Client: What is the target, and where does the binder sit?

Consultant: It is an acyltransferase from Carboxylicivirga, possibly just one domain. A 68-residue helical minibinder lies across a site made mostly of loops and strands.

Target sequence: MERRSYAFGELPTASKYKRAIRNLLLVPAWFCPVKKWRAMFHRWRGVKMGKNVEIGYMVILDNRRPELITIGDNAFVTAMSVVLTHDLSQKNMDGTETVGAIEIGEGAFIGMNCTIMPGVKIGKNSIIGSGAVLTRDTEDNSVYAGVPAKRIK

Starting binder: SSDFSEAELQILFPGDSEYGKRQVEAFQRYAEVMDNPNSSDAERREATRAFFDAAAQIEDYLMNGKPN

In silico complex, binder last:
């Protein structure tokens, strides 16, 4: 799903009950010391994941539409990173929200404390340096860093 | 491209602890193996695992005061 602006409320979410359960599952997903279980809790929230995916501590995999996140085989999203499918910053100004699906390619490594903005596609085996803010798609087999993130290799 | 300057490594993996140094070393080996077209699938998996494990150890240390 390509990144687009919608009138707020135009694009449906899961029911309030389902979203509440999904958000409660973030707590064990954030703190469980067993890495396979952290990934399992995020998968139960609706995040689409391939095999051998690792999710670090305190990772936010979007609270509103986790099903719009797809993570390929053998990828690692490291601690404190935030992966967003939505942006509500314009809601009070013009009544809109931005929504975009996230794709994290197989073998990708996302460094600690990164922010991945809505609609971003991260290429296969891409490395995102710690603290980066990724606002655009990456190429495969590449290294990005900074705010905003730029290719450095 | 597997050659990273010290400045580039500091941007990617800020930190100078013993664990941070291990992560940089694992990343440099990972980058070398992945950039070499002659590396076997087994070598690529091993280097990836070592790099990811080094990163996971830093996470465990920061959260729990020790590796899990």
């Amino acid at each position: 799903m390509e990144r687009r602006s919608y009138a707020f409320g135009e694009l449906p979410t899961a029911s309030k009950y389902k979203r509440a359960i999904r958000n409660l599952l973030l707590v064990p997903a954030w703190f469980c010391p067993v890495k396979k279980w952290r990934a399992m809790f995020h998968r139960w929230r609706g995040v689409k994941m391939g095999k051998n995916v690792e999710i670090g501590y305190m990772v936010i995999l979007d609270n509103r539409r986790p099903e719009l996140i797809t993570i390929g085989d053998n990828a690692f999203v490291t601690a404190m990173s935030v992966v967003l499918t939505h942006d509500l910053s314009q809601k009070n100004m013009d009544g809109t929200e931005t929504v975009g699906a996230i794709e994290i390619g197989e073998g990708a490594f996302i460094g600690m404390n990164c922010t991945i903005m809505p609609g971003v596609k991260i290429g296969k085996n891409s490395i995102i340096g710690s603290g980066a803010v990724l606002t655009r798609d990456t190429e495969d087999n590449s290294v990005y860093a900074g705010v905003p993130a730029k290719r450095i290799k | 491209s597997s050659d990273f300057s010290e400045a580039e490594l500091q941007i990617l993996f800020p930190g100078d602890s013993e664990y941070g140094k291990r992560q940089v070393e694992a990343f440099q080996r990972y980058a070398e193996v992945m950039d070499n077209p002659n590396s076997s699938d087994a070598e690529r998996r091993e280097a990836t695992r070592a790099f990811f494990d080094a990163a996971a150890q830093i996470e465990d240390y920061l959260m729990n005061g020790k590796p899990n």

The binder's third helix faces the target's Tyr57, Phe76 and Phe109, while its N-terminal stretch reaches Ser130, Val143 and Lys153. All structures and outcomes here are model predictions, and real binding may differ.

Client: Taking the starting design as the incumbent, what does E59K+N64A do?

Consultant: It scores far below the incumbent, with no reliable binding pose. The binder's Glu59 lies against the target's Tyr57, Phe76, Thr78 and Ala79 and hydrogen-bonds to the Ala79 backbone, while the binder's Asn64 hydrogen-bonds to Tyr57. Either mutation could be responsible.

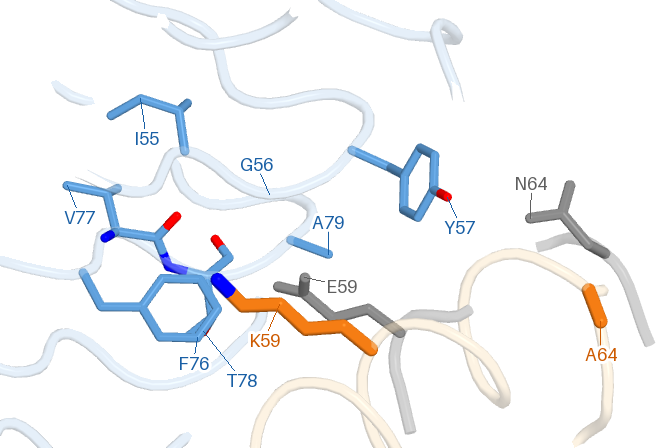
E59K+N64A overlaid on the incumbent's pose near target Tyr57, Phe76 and Ala79, with old side chains gray, new ones orange and target residues blue. In every panel, a dashed line is a polar contact in that particular model; the description keeps to bonds found in a majority of the models.

Client: What about D3N+M63F?

Consultant: This is a better predicted binder and becomes the incumbent. Asn3 keeps the backbone hydrogen bond to the target's Lys153. Phe63, like the methionine, rests on the target's Tyr57 and Met58, but exchanges Phe31 for Ala79 and Met80. A ring plausibly suits that hydrophobic patch, though neither mutation appears alone.

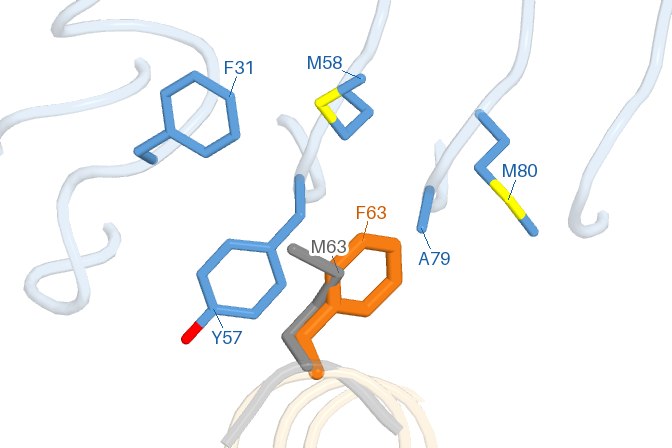
M63F among target Phe31, Tyr57, Met58, Ala79 and Met80.

Client: And E59H on that background?

Consultant: It is expected to reduce affinity sharply, and the model cannot place the binder confidently. Histidine is shorter and ring-shaped, so it probably cannot reproduce glutamate's hydrogen bond to the target's Ala79 backbone.

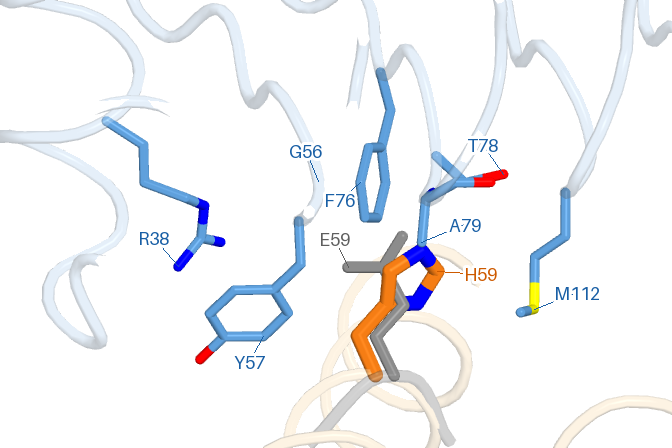
E59H near target Tyr57, Phe76, Thr78 and Ala79.

Client: How does F4H fare?

Consultant: It is a much poorer predicted binder, without a dependable pose. Phe4 leans on the target's Val143 and Lys153, and a smaller, more polar ring presumably covers their nonpolar surfaces less well.

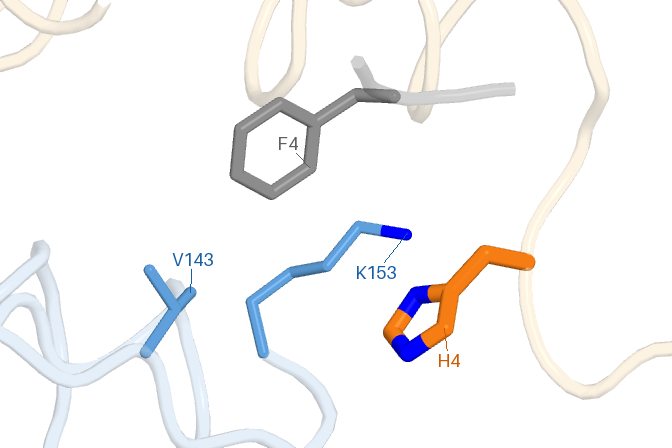
F4H overlaid on the incumbent's pose beside target Val143 and Lys153.

Client: What happens with F52L+E59I?

Consultant: The variant scores far below the incumbent, and its placement is uncertain. It gives up both the Phe52 ring, which meets the target's Phe76 and Phe109, and the carboxylate of Glu59. The two effects cannot be separated.

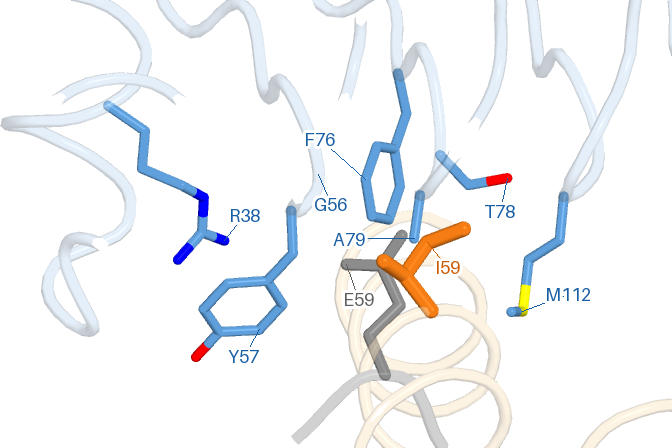
E59I overlaid on the incumbent's pose near target Tyr57, Phe76 and Ala79.

Client: How about D53E+N68V?

Consultant: That pair is expected to reduce affinity. In the incumbent, Asp53 sits near the like-charged Glu54 of the target, whereas Glu53 forms a salt bridge with the target's Lys35. However, Val68 only grazes the target's Tyr57, to which Asn68 hydrogen-bonds. That loss may outweigh the gain.

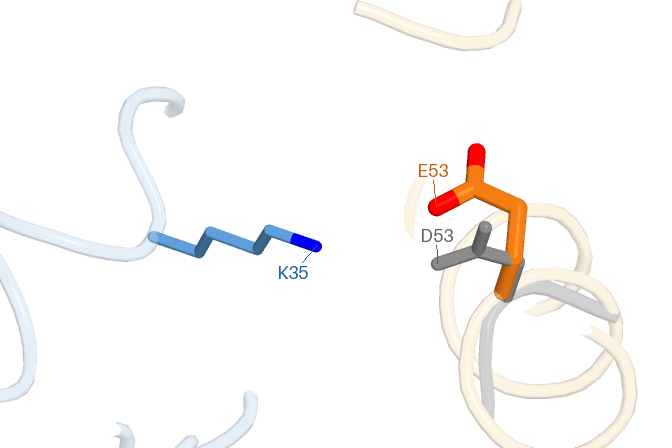
D53E beside target Lys35.

Client: What does E8Y do?

Consultant: Predicted affinity falls steeply, and no convincing pose emerges. Glu8 forms a salt bridge with the target's Lys153. Neutral tyrosine cannot, which suggests the charge matters.

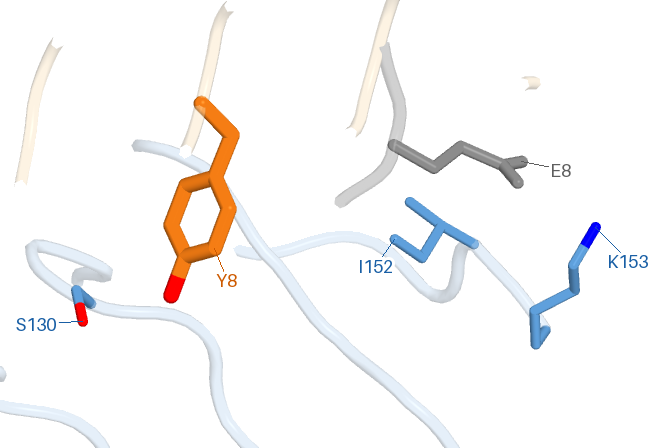
E8Y overlaid on the incumbent's pose near target Ser130, Ile152 and Lys153.

Client: And A55D+D60E?

Consultant: It is a far poorer predicted binder, with no trustworthy pose. Ala55 touches the target's Phe109, an unwelcoming neighbour for a carboxylate. Lengthening Asp60 could also upset its hydrogen bond to the target's Tyr57.

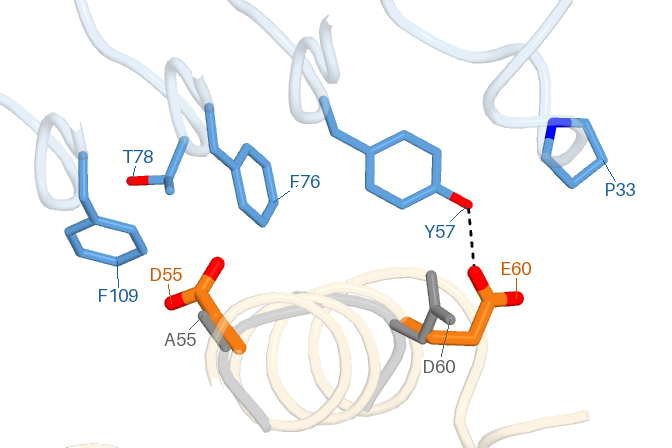
A55D+D60E near target Tyr57, Phe76 and Phe109.

Client: What about S1Q?

Consultant: It scores below the incumbent. Serine and glutamine both just brush the target's Lys153, so the contacts offer no explanation.

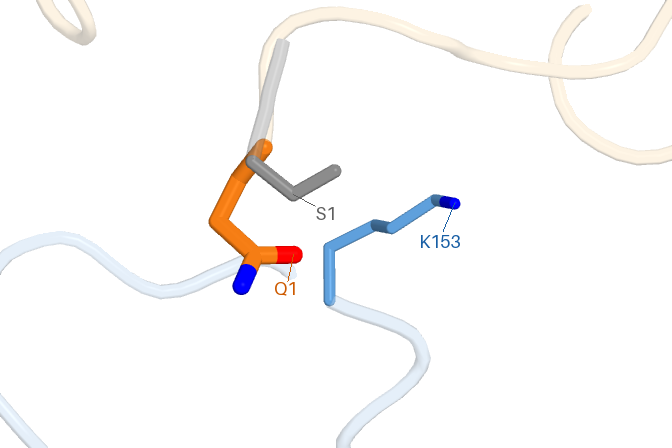
S1Q beside target Lys153.

Client: How does E59M fare?

Consultant: A large drop in affinity is expected, and the pose becomes unreliable. Methionine has roughly glutamate's reach but no carboxylate, so filling the space beside the target's Ala79 is apparently not enough.

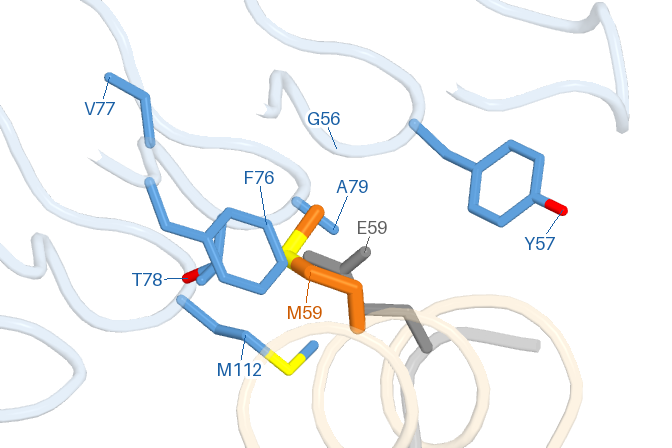
E59M overlaid on the incumbent's pose near target Tyr57, Phe76 and Ala79.

Client: What happens with D60K+F63W?

Consultant: This variant scores well below the incumbent. Lys60 hardly reaches the target's Tyr57, losing Asp60's hydrogen bond, and the binder's Asn64 loses its own bond to that tyrosine. Trp63 retains the target's Tyr57, Met58 and Met80 but not Ala79. Both mutations may contribute.

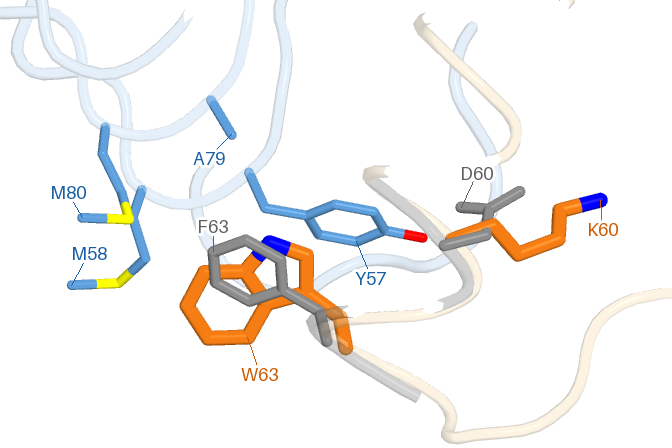
D60K+F63W among target Tyr57, Met58, Ala79 and Met80.

Client: And Q23R?

Consultant: It is a much poorer predicted binder, which the model cannot position with confidence. Gln23 has only a glancing contact with the target's Phe109, too little to explain so large an effect.

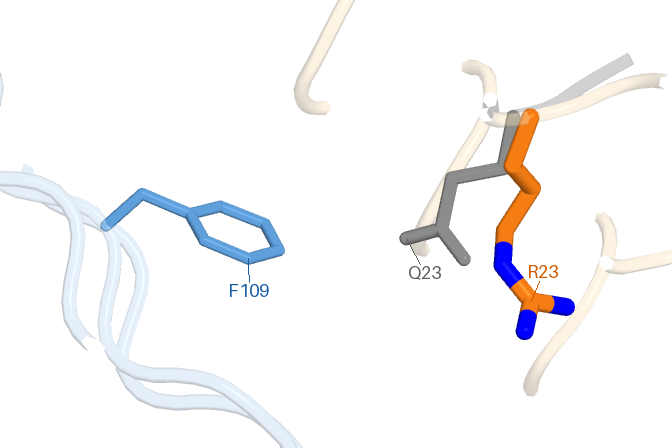
Q23R overlaid on the incumbent's pose beside target Phe109.

Client: What does F4Q+F63L do?

Consultant: It is expected to reduce affinity greatly, leaving no credible pose. The binder loses one ring at the target's Val143 and Lys153 and another at Tyr57, Met58, Ala79 and Met80. Given F4H, the mutation at position 4 might suffice.

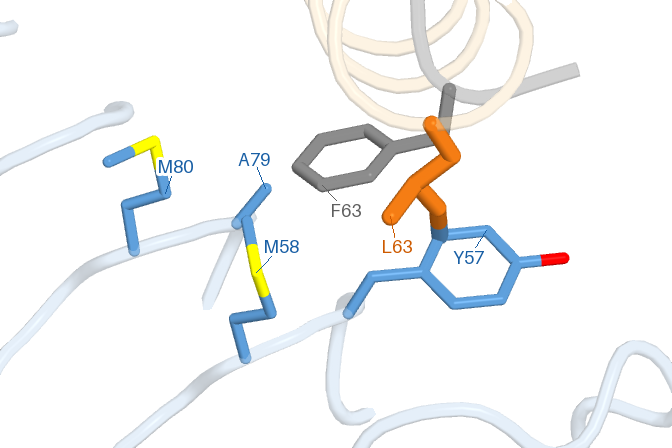
F63L among target Tyr57, Met58, Ala79 and Met80.

Client: How about F4Y+E59Y?

Consultant: The variant scores far below the incumbent, with its placement unresolved. Tyr4 adds a hydroxyl near the target's Val143, and Tyr59 puts a bulky ring where glutamate bonds to the target's Ala79. Whether Tyr4 alone is tolerated remains open.

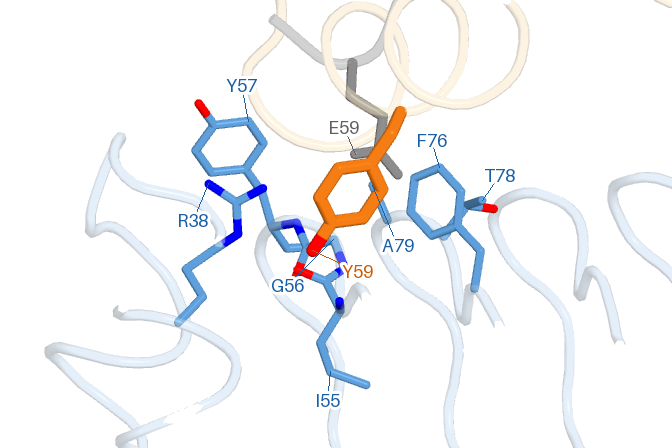
E59Y overlaid on the incumbent's pose near target Tyr57, Phe76 and Ala79.

Client: What happens with I58H+N64G?

Consultant: It is expected to enhance affinity and takes over as incumbent. Ile58's faint contact with the target's Met112 goes, as does Asn64's hydrogen bond to Tyr57, and neither replacement touches the target consistently. Elsewhere, the binder's Phe13 gains contact with the target's Phe109. The benefit may be indirect, and neither mutation can be singled out.

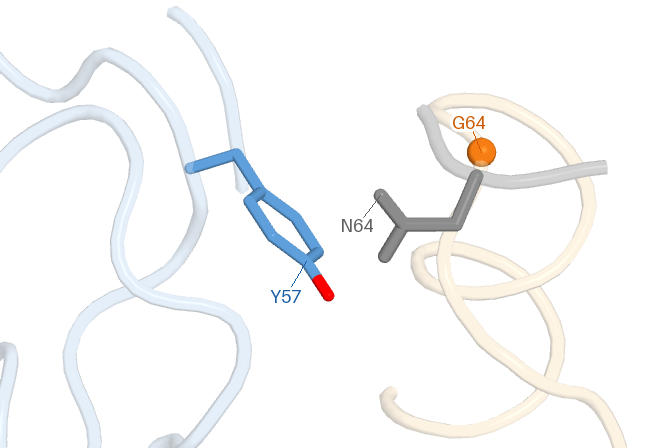
N64G beside target Tyr57.

Client: And E59I+L62Y?

Consultant: That scores far below the new incumbent. Ile59 keeps the target's Thr78 and Ala79 but loses Tyr57, Phe76 and the hydrogen bond. Tyr62 gives up leucine's contact with the target's Met112, and the binder's Phe63 leaves Ala79 and Met80, suggesting this end of the helix sits less snugly.

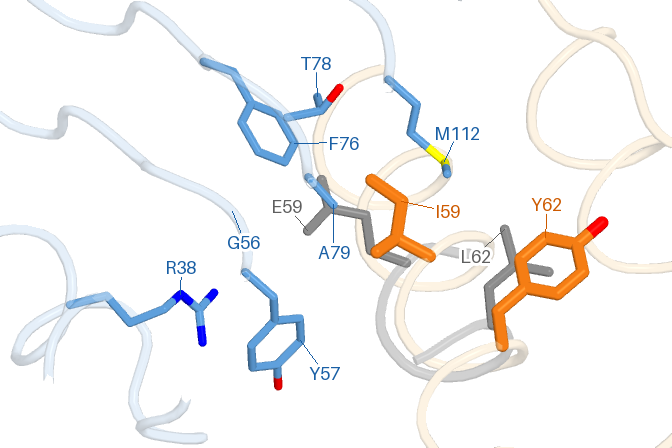
E59I+L62Y near target Tyr57, Thr78, Ala79 and Met112.

Client: How does R49K+E59Y fare?

Consultant: It is a far poorer predicted binder. Arg49 forms a salt bridge with the target's Glu54, although close to its like-charged Lys35; Lys49 makes no lasting contact. Tyr59 meets the target's Thr78 and Met112 without bonding to Ala79, and the binder's Asp60 loses its bond to Tyr57. Removing Glu59 is a likely contributor.

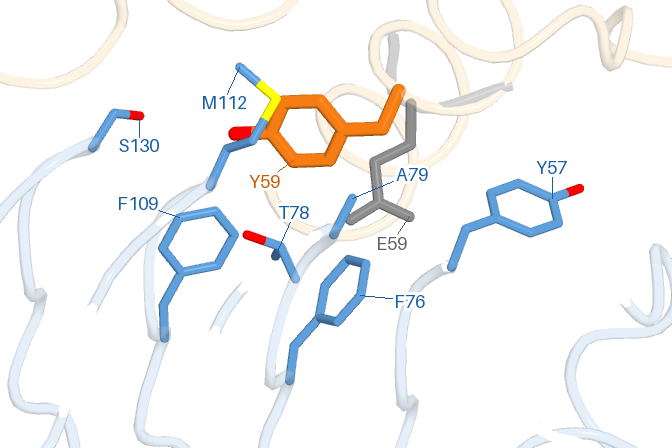
E59Y near target Tyr57, Thr78, Ala79 and Met112.

Client: What about G65Y?

Consultant: It scores above the incumbent and replaces it. Gly65 scarcely meets the target's Tyr57, whereas Tyr65 lies against Pro33 and Tyr57 and hydrogen-bonds to the backbone of Phe31. Tyrosine seems well matched here, offering a ring for packing and a hydroxyl for bonding.

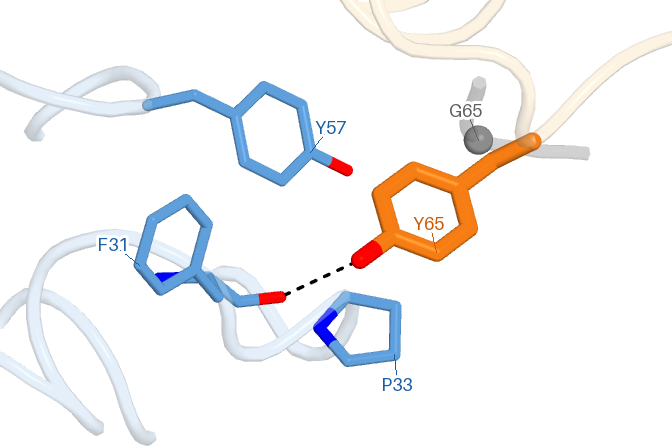
G65Y among target Phe31, Pro33 and Tyr57.

Client: Which design is best overall?

Consultant: The one carrying D3N+I58H+M63F+N64G+G65Y. It is a far better predicted binder than the start, with a confidently modelled interface.

Final binder: SSNFSEAELQILFPGDSEYGKRQVEAFQRYAEVMDNPNSSDAERREATRAFFDAAAQHEDYLFGYKPN

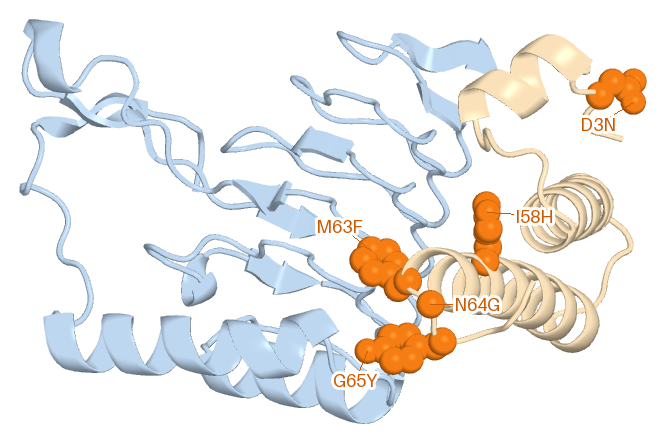
The final complex, with the target pale blue, the binder pale orange and side chains that differ from the start as orange spheres.

Client: So what does this target want from a binder?

Consultant: The predictions favor glutamate at binder position 59, bonded to the target's Ala79 backbone. Around the target's Tyr57, they favor the binder's Asp60 as a hydrogen-bond partner and the rings of Phe63 and Tyr65, although only Tyr65 is assessed alone. At the target's Val143 and Lys153, they favor a hydrophobic ring at binder position 4 and an acid at 8.

Nonpolar binder residues supply much of the rest: Phe13, Phe51, Phe52 and Ala55 on the target's Phe109, Leu12 on Val143 and Ile152, Phe27 and Tyr30 on Ile127, and Leu62 on Met112. None of these is varied individually.

The predictions argue against replacing the binder's Glu59, Phe4 or Glu8, against arginine at 23 and glutamine at 1, and more tentatively against an acid at 55 or lysine at 60.